Side-chain replacements in a minibinder against a Crp/Fnr family regulator

A tyrosine, with a methionine beside it, marks one end of a largely helical site on the target, a Crp/Fnr family transcriptional regulator from Pseudomonadota.

Target sequence: MPTDESRLLELFNELNEADRHALIRYAEFLAGRPVAGLPQPQAAAPAEPVLPETPKPIPRPESESVIKAVKRLSESYYMLDKNKLLNETSPLVTEHVMYGKAAEEVIDRLETVFEEHYQAYLERWS

Starting binder, 79 residues: SGSSEEEEERRARQERVEREVERELRRAHRMFKRLERFIEDLERQGIISRRLARMMFRTADRMKREVMKQLLLYLLNSQ

Predicted complex (target, then binder):
Amino acid sequence: MPTDESRLLELFNELNEADRHALIRYAEFLAGRPVAGLPQPQAAAPAEPVLPETPKPIPRPESESVIKAVKRLSESYYMLDKNKLLNETSPLVTEHVMYGKAAEEVIDRLETVFEEHYQAYLERWS
Amino acid sequence: SGSSEEEEERRARQERVEREVERELRRAHRMFKRLERFIEDLERQGIISRRLARMMFRTADRMKREVMKQLLLYLLNSQ
């Protein structure tokens, strides 16, 4: 009976280059290693303002990609905590990118998410 | 004025980041599609059990979510 290592090497040698790379990335993930190749952001905490900030008025274009919409809304609502927004925006973007949901539907939902977070931000000042 | 030039540079940086994120999302989508087909092929060939294949699919789903979160965090923190 061939060992698991021996069997894996035989299959690996039969894969094309793209599939070899996919297998290695998956194995790295199972081994608990970070996913290679992604840029790592860094952030500093800014001082809080004295009065609540208002969104920048950036009009929604007639047509835009979901990525452009996320960036536009983030620019409009620059005062909001990006990490908290990510918990709700990431699944919405995934619906578009991975599962084919229409861009316009996802953008409508994204606008609602940002507006709801902004209302919560305003409640801190009441 | 210098204010106009700074704004143009900021816009250029933002567009570069947007293009980078879009490119990386397409690459990730292709990678995950290939990975999932690979898992299916391993199961079809009898190399892995149905139970192991399901575990590998769940791990792939966690990886999709993590990659998406990291790319969006990069996008949101870029200025």
């Amino acid at each position: 009976m061939p060992t698991d290592e021996s069997r894996l090497l035989e299959l690996f040698n039969e894969l094309n280059e793209a599939d070899r790379h996919a297998l290695i990335r998956y194995a790295e993930f199972l081994a608990g290693r970070p996913v290679a190749g992604l840029p790592q952001p860094q952030a500093a905490a800014p001082a809080e303002p004295v009065l609540p900030e208002t969104p920048k008025p950036i009009p929604r274009p007639e047509s835009e990609s979901v990525i452009k919409a996320v960036k536009r809304l983030s620019e409009s609502y620059y005062m909001l905590d990006k990490n908290k927004l990510l918990n709700e925006t990431s699944p919405l973007v995934t619906e578009h990118v991975m599962y084919g949901k229409a861009a316009e539907e996802v953008i409508d939902r994204l606008e609602t998410v940002f507006e709801e977070h902004y209302q919560a931000y305003l409640e801190r000042w009441s | 004025s210098g204010s106009s030039e700074e704004e143009e540079e900021r816009r250029a940086r933002q567009e570069r980041v947007e293009r980078e994120v879009e490119r990386e999302l397409r690459r990730a989508h292709r990678m995950f599609k290939r990975l999932e087909r690979f898992i299916e092929d391993l199961e079809r060939q009898g190399i892995i059990s149905r139970r192991l294949a399901r575990m590998m699919f769940r791990t792939a789903d966690r990886m999709k979510r993590e990659v998406m979160k990291q790319l969006l965090l990069y996008l949101l923190n870029s200025q």

Every structure and outcome here is a computed prediction, not a laboratory measurement. Replacements are always in the binder, and each variant is compared with the parent, the best design so far.

1. Problem: Would Leu73→Gln hurt the binder's grip on the target? Solution: No, it is predicted to improve it, and the variant becomes the parent. On the binder's second helix, glutamine lies against target Pro41 and Leu86, just as leucine does. The benefit may arise elsewhere: binder Asp61 and Lys64 gain hydrogen bonds to target Tyr99, and Lys64 meets target Met98.

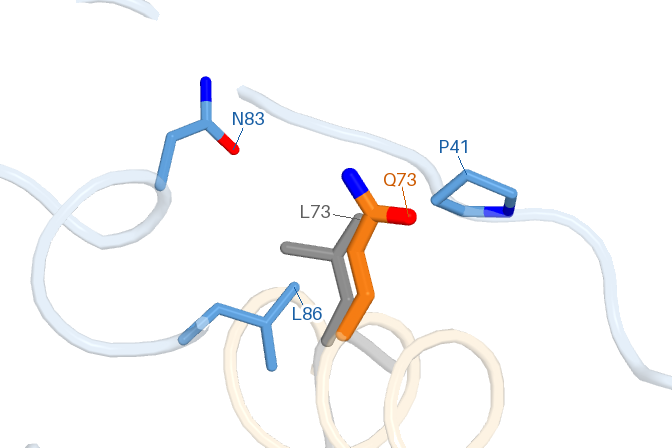
Leu73→Gln near target Pro41, Asn83 and Leu86, with the old side chain gray, the new one orange and target residues blue. Each close-up shows one of several predicted models, with close polar atoms joined by dashes; only those that persist from model to model count as bonds in the text.

2. Problem: Will the target be bound less tightly after Met68→Ile? Solution: No, much more tightly in the prediction, so Ile68 is carried forward. This second-helix position keeps target Ser90, Val93, Thr94 and Val97 and adds Met98. A stiffer, branched side chain probably fits this largely nonpolar patch better. Binder Glu18 also gains a salt bridge to target Lys71.

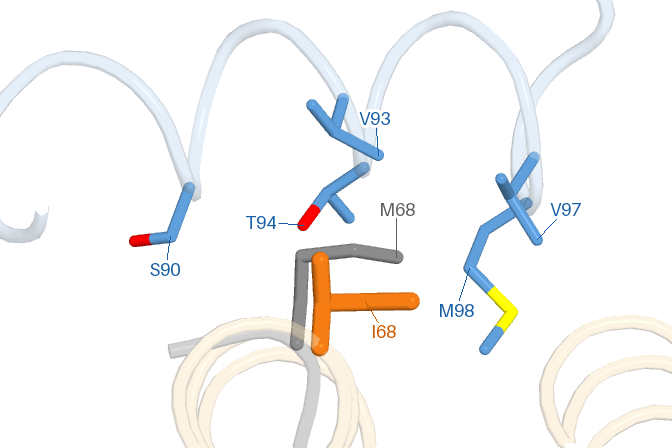
Met68→Ile among target Ser90, Val93, Thr94, Val97 and Met98.

3. Problem: Assess whether Ile68→Phe + Leu72→Ala is likely to gain or lose affinity. Solution: It is predicted to lose a great deal, and the parent stays. In the parent, Ile68 covers the patch around target Val97, and Leu72 rests on target Leu86, Ser90 and Val93. The variant cannot be placed reliably. The ring may crowd the surface or alanine may leave a hollow; the effects cannot be separated.

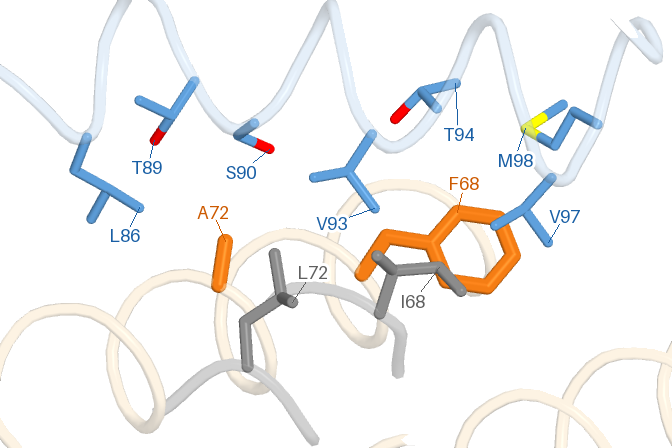
Ile68→Phe + Leu72→Ala with target Leu86, Ser90, Val93, Val97 and their neighbors.

4. Problem: Explain what Ile47→Val does to binding. Solution: It leaves predicted binding essentially unchanged, and is not kept. Shortening this loop residue preserves contact with target Leu11 but gives up target Arg7, which apparently contributes little.

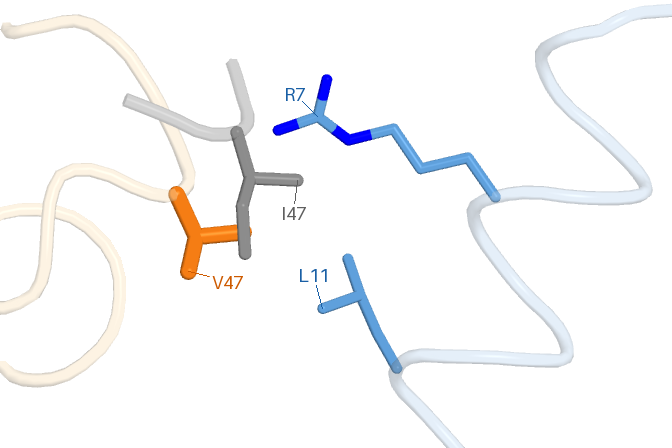
Ile47→Val beside target Arg7 and Leu11.

5. Problem: Does Leu35→Val make the binder stickier? Solution: No, it is modelled as about equally sticky, so Leu35 remains. On the first helix, leucine reaches target Tyr26, while the shorter valine has no lasting partner. That contact seems dispensable, or is offset as binder Phe38 meets target Leu11.

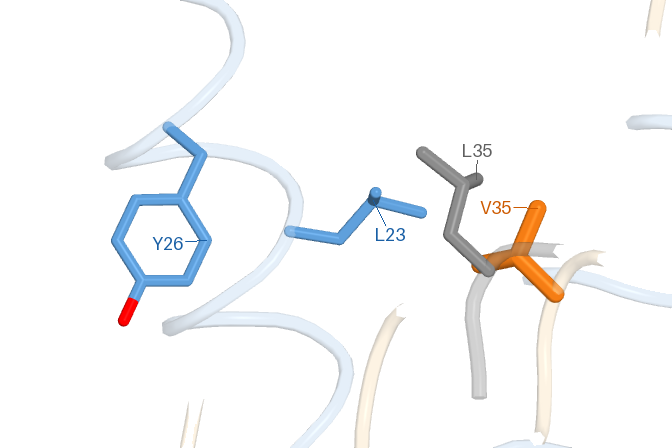
Leu35→Val near target Leu23 and Tyr26.

6. Problem: Would Leu75→Arg hurt the binder's grip? Solution: Yes, predicted binding weakens sharply, and the variant is dropped. Late in the second helix, leucine nestles against target Ile67 and Lys71, whereas arginine finds no stable contact. The binder shifts, and its Glu18 loses the salt bridge to Lys71. A positive charge probably suits neither the nonpolar isoleucine nor the like-charged lysine.

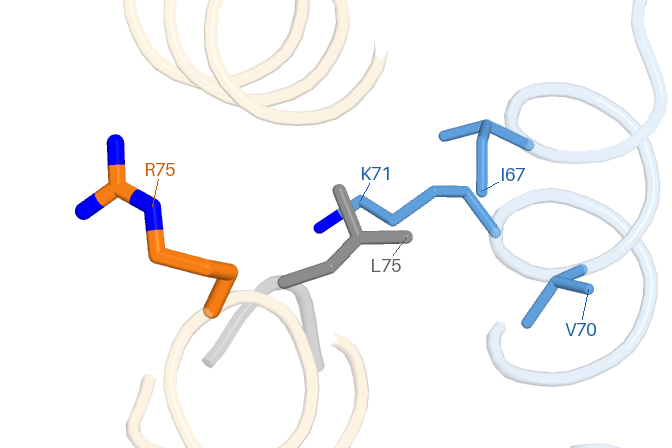
Leu75→Arg beside target Ile67, Val70 and Lys71.

7. Problem: Will the target be bound less tightly after Val21→Ala + Leu72→Lys? Solution: Yes, far less tightly by prediction, so the parent stands. No dependable binding arrangement emerges. In the parent, first-helix Val21 only grazes target Ile67, while Leu72 sits on target Leu86, Ser90 and Val93. Putting a charge on that mostly nonpolar surface is the likelier cause, though neither replacement is tested alone.

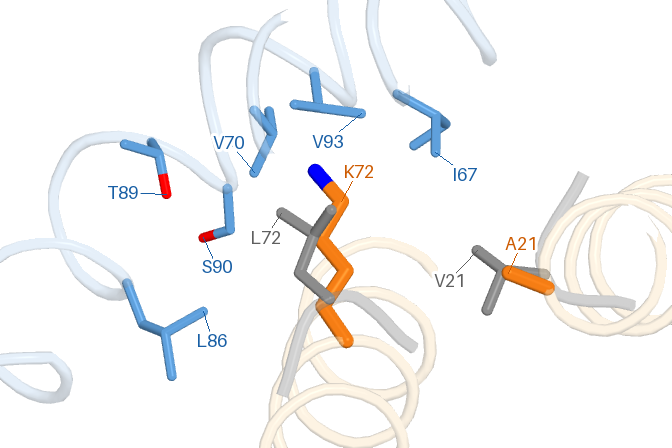
Val21→Ala + Leu72→Lys laid onto the parent's pose, with target Ile67, Val70, Leu86, Ser90 and Val93.

8. Problem: Assess whether Asn77→Asp is likely to gain or lose affinity. Solution: Likely neither; predicted affinity holds, and the parent is retained. Near the end of the second helix, asparagine touches target Pro41, while aspartate makes no persistent contact. The position appears peripheral enough to accept a charge.

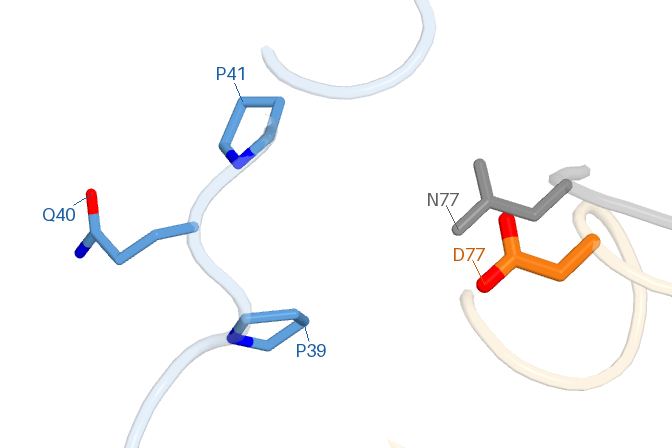
Asn77→Asp near target Pro39, Gln40 and Pro41.

9. Problem: Explain what Leu42→Phe does to binding. Solution: Computed binding stays about level, and Leu42 is kept. The ring loses this first-helix position's contact with target Leu11, and the binder repositions. As with binder position 47, packing in this region seems to matter little.

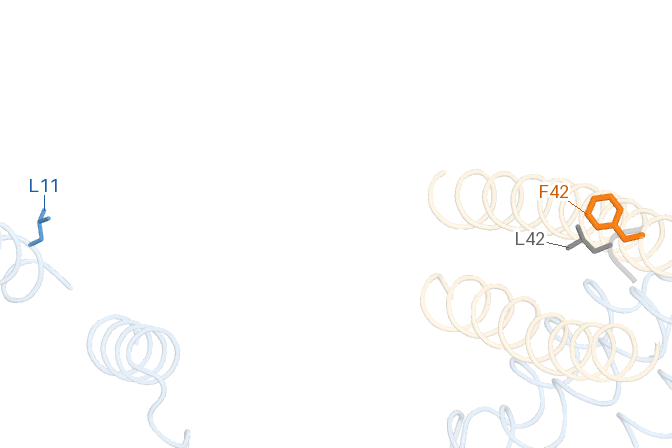
Leu42→Phe beside target Leu11.

10. Problem: Does Phe57→His make the binder stickier? Solution: No, predicted stickiness is about the same, and the parent stays. On the second helix, phenylalanine merely brushes target Tyr26, and the more polar histidine has no regular partner. There is presumably little to lose.

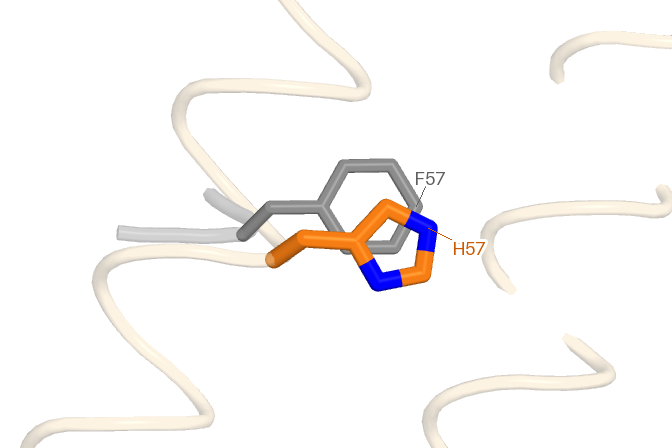
Phe57→His, with no target residue close enough to be drawn.

11. Problem: Would Val21→Ile hurt the binder's grip? Solution: No, binding is expected to hold steady, and Val21 remains. The extra carbon turns a glancing touch on target Ile67 into real packing. The contacts do not explain why this brings no benefit.

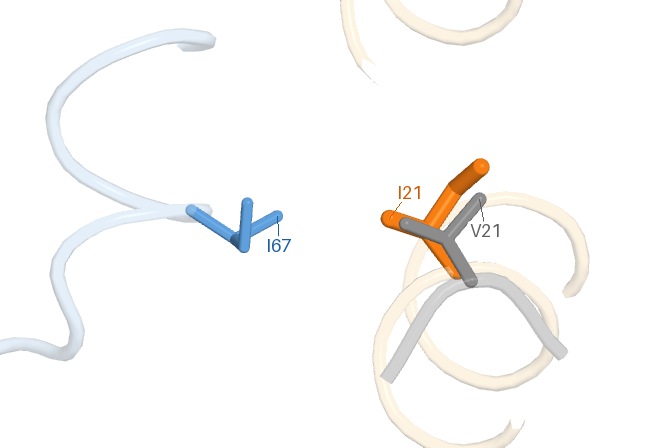
Val21→Ile beside target Ile67.

12. Problem: Will the target be bound less tightly after His29→Lys + Gln73→Glu? Solution: No, about equally tightly in the prediction, and neither is kept. First-helix His29 hydrogen-bonds to the backbone of target Val97 and leans on Met98, while lysine only skims them. Glu73 retains target Leu86 but loses the parent's hydrogen bond to target Gln40. Neither bond appears essential.

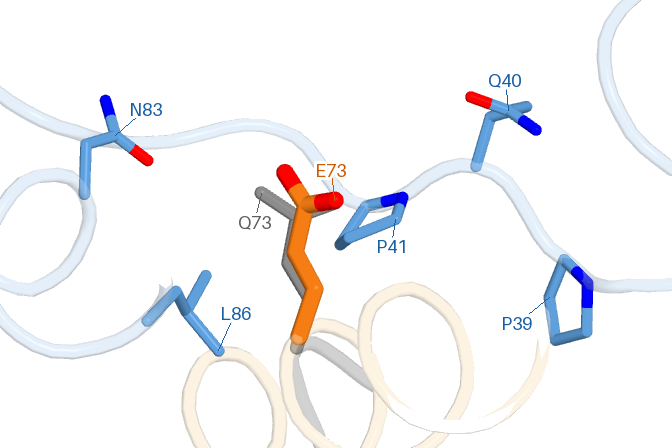
Gln73→Glu near target Pro39, Gln40, Pro41, Asn83 and Leu86.

13. Problem: Assess whether Leu42→Phe + Lys69→Glu is likely to gain or lose affinity. Solution: Likely neither; modelled affinity holds, leaving the parent in place. Phe42 again loses target Leu11. On the second helix, Glu69 gives up lysine's hydrogen bond to target Asn87 but still contacts target Leu86 and Ser90. The side chain's carbon stem may matter more than its charge.

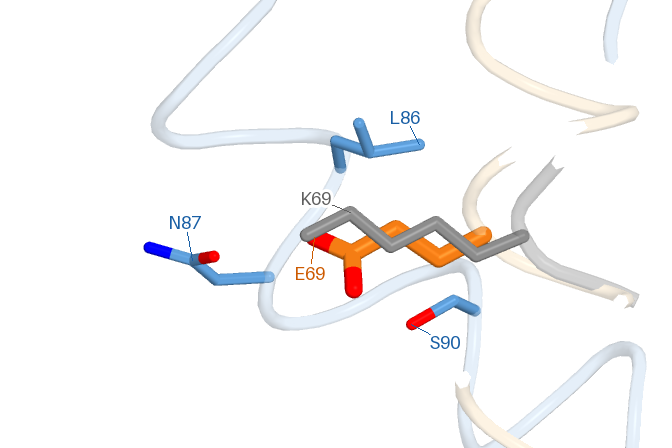
Lys69→Glu beside target Leu86, Asn87 and Ser90.

14. Problem: Explain what Leu25→Met + Asn77→Asp does to binding. Solution: It enhances predicted binding, and both are carried forward. On the first helix, methionine keeps target Ile67 and Val97 and extends to Val93, while the binder shifts. Asp77 again loses target Pro41. Since Asn77→Asp alone is neutral, methionine's longer nonpolar reach is the probable source, though the two could cooperate.

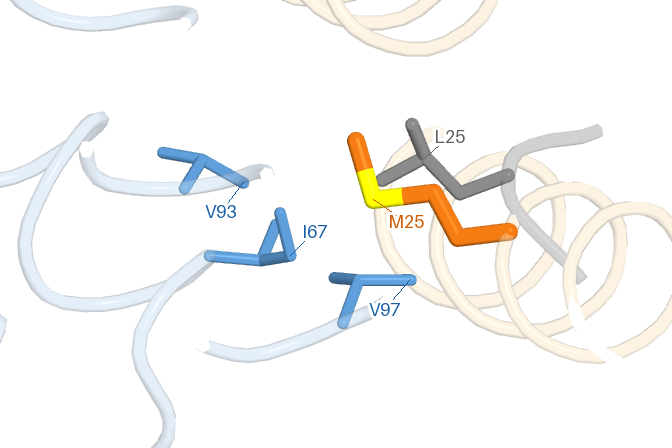
Leu25→Met among target Ile67, Val93 and Val97.

15. Problem: Does Leu75→Phe + Leu76→Phe make the binder stickier? Solution: No, it is computed to be about as sticky as the new parent, which stays. Phe75 keeps target Ile67 and Lys71 and adds Val70. Leu76 only grazes target Val70, Ser74 and Lys82, whereas Phe76 presses on Val70, Lys82 and Leu86. The binder moves, however, and its Gln14 and Glu18 lose contacts with target Lys71, perhaps cancelling the added packing.

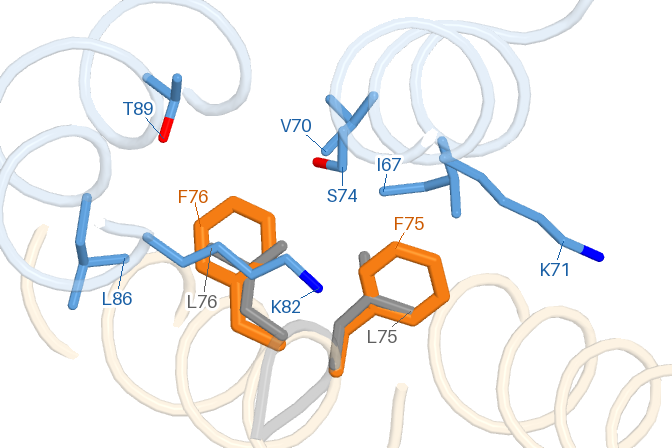
Leu75→Phe + Leu76→Phe, with the old binder laid onto the new pose, near target Ile67, Val70, Lys71, Lys82 and Leu86.

16. Problem: Would Glu36→Asp + Leu76→Phe hurt the binder's grip? Solution: No, predicted binding holds steady, and the parent is unchanged. First-helix position 36 has no consistent target contact with either acid. Phe76 settles against target Val70, Ser74, Lys82 and Leu86, so the ring fits, but the contacts leave the lack of gain unexplained.

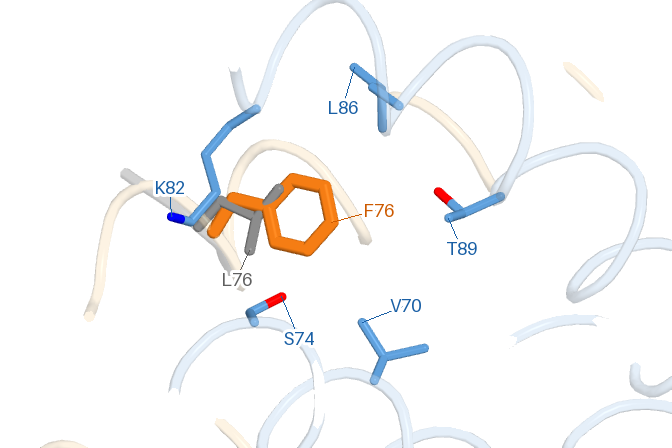
Leu76→Phe, with the old binder laid onto the new pose, among target Val70, Ser74, Lys82, Leu86 and Thr89.

The best design overall is variant 14, carrying Leu25→Met + Met68→Ile + Leu73→Gln + Asn77→Asp. Its interface is confidently modelled, and it is predicted to bind far better than the starting binder.

Final binder: SGSSEEEEERRARQERVEREVEREMRRAHRMFKRLERFIEDLERQGIISRRLARMMFRTADRMKREVIKQLLQYLLDSQ

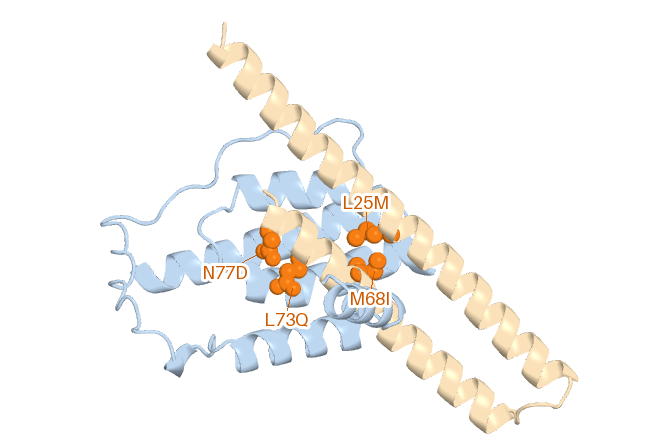
The final complex, with the target pale blue, the binder pale orange and side chains that differ from the start as orange spheres.

The predictions favor nonpolar binder side chains over target Ile67, Leu86, Val93, Val97 and Met98: branched isoleucine at 68, long methionine at 25, and leucine at 72 and 75, with phenylalanine tolerated at 75 alongside Phe76. Around this core, the best model pairs binder Glu18 with target Lys68 and Lys71, and binder Asp61 with target Tyr99. Binder position 73 favors glutamine over leucine, while 29, 69 and 77 accept different polar side chains.

The predictions argue against arginine at binder position 75, and against shrinking or charging 72 or enlarging 68, although those replacements appear only in pairs. Extra bulk at 21 or 76 brings no predicted gain, and neither do the changes tried near target Leu11 and Tyr26.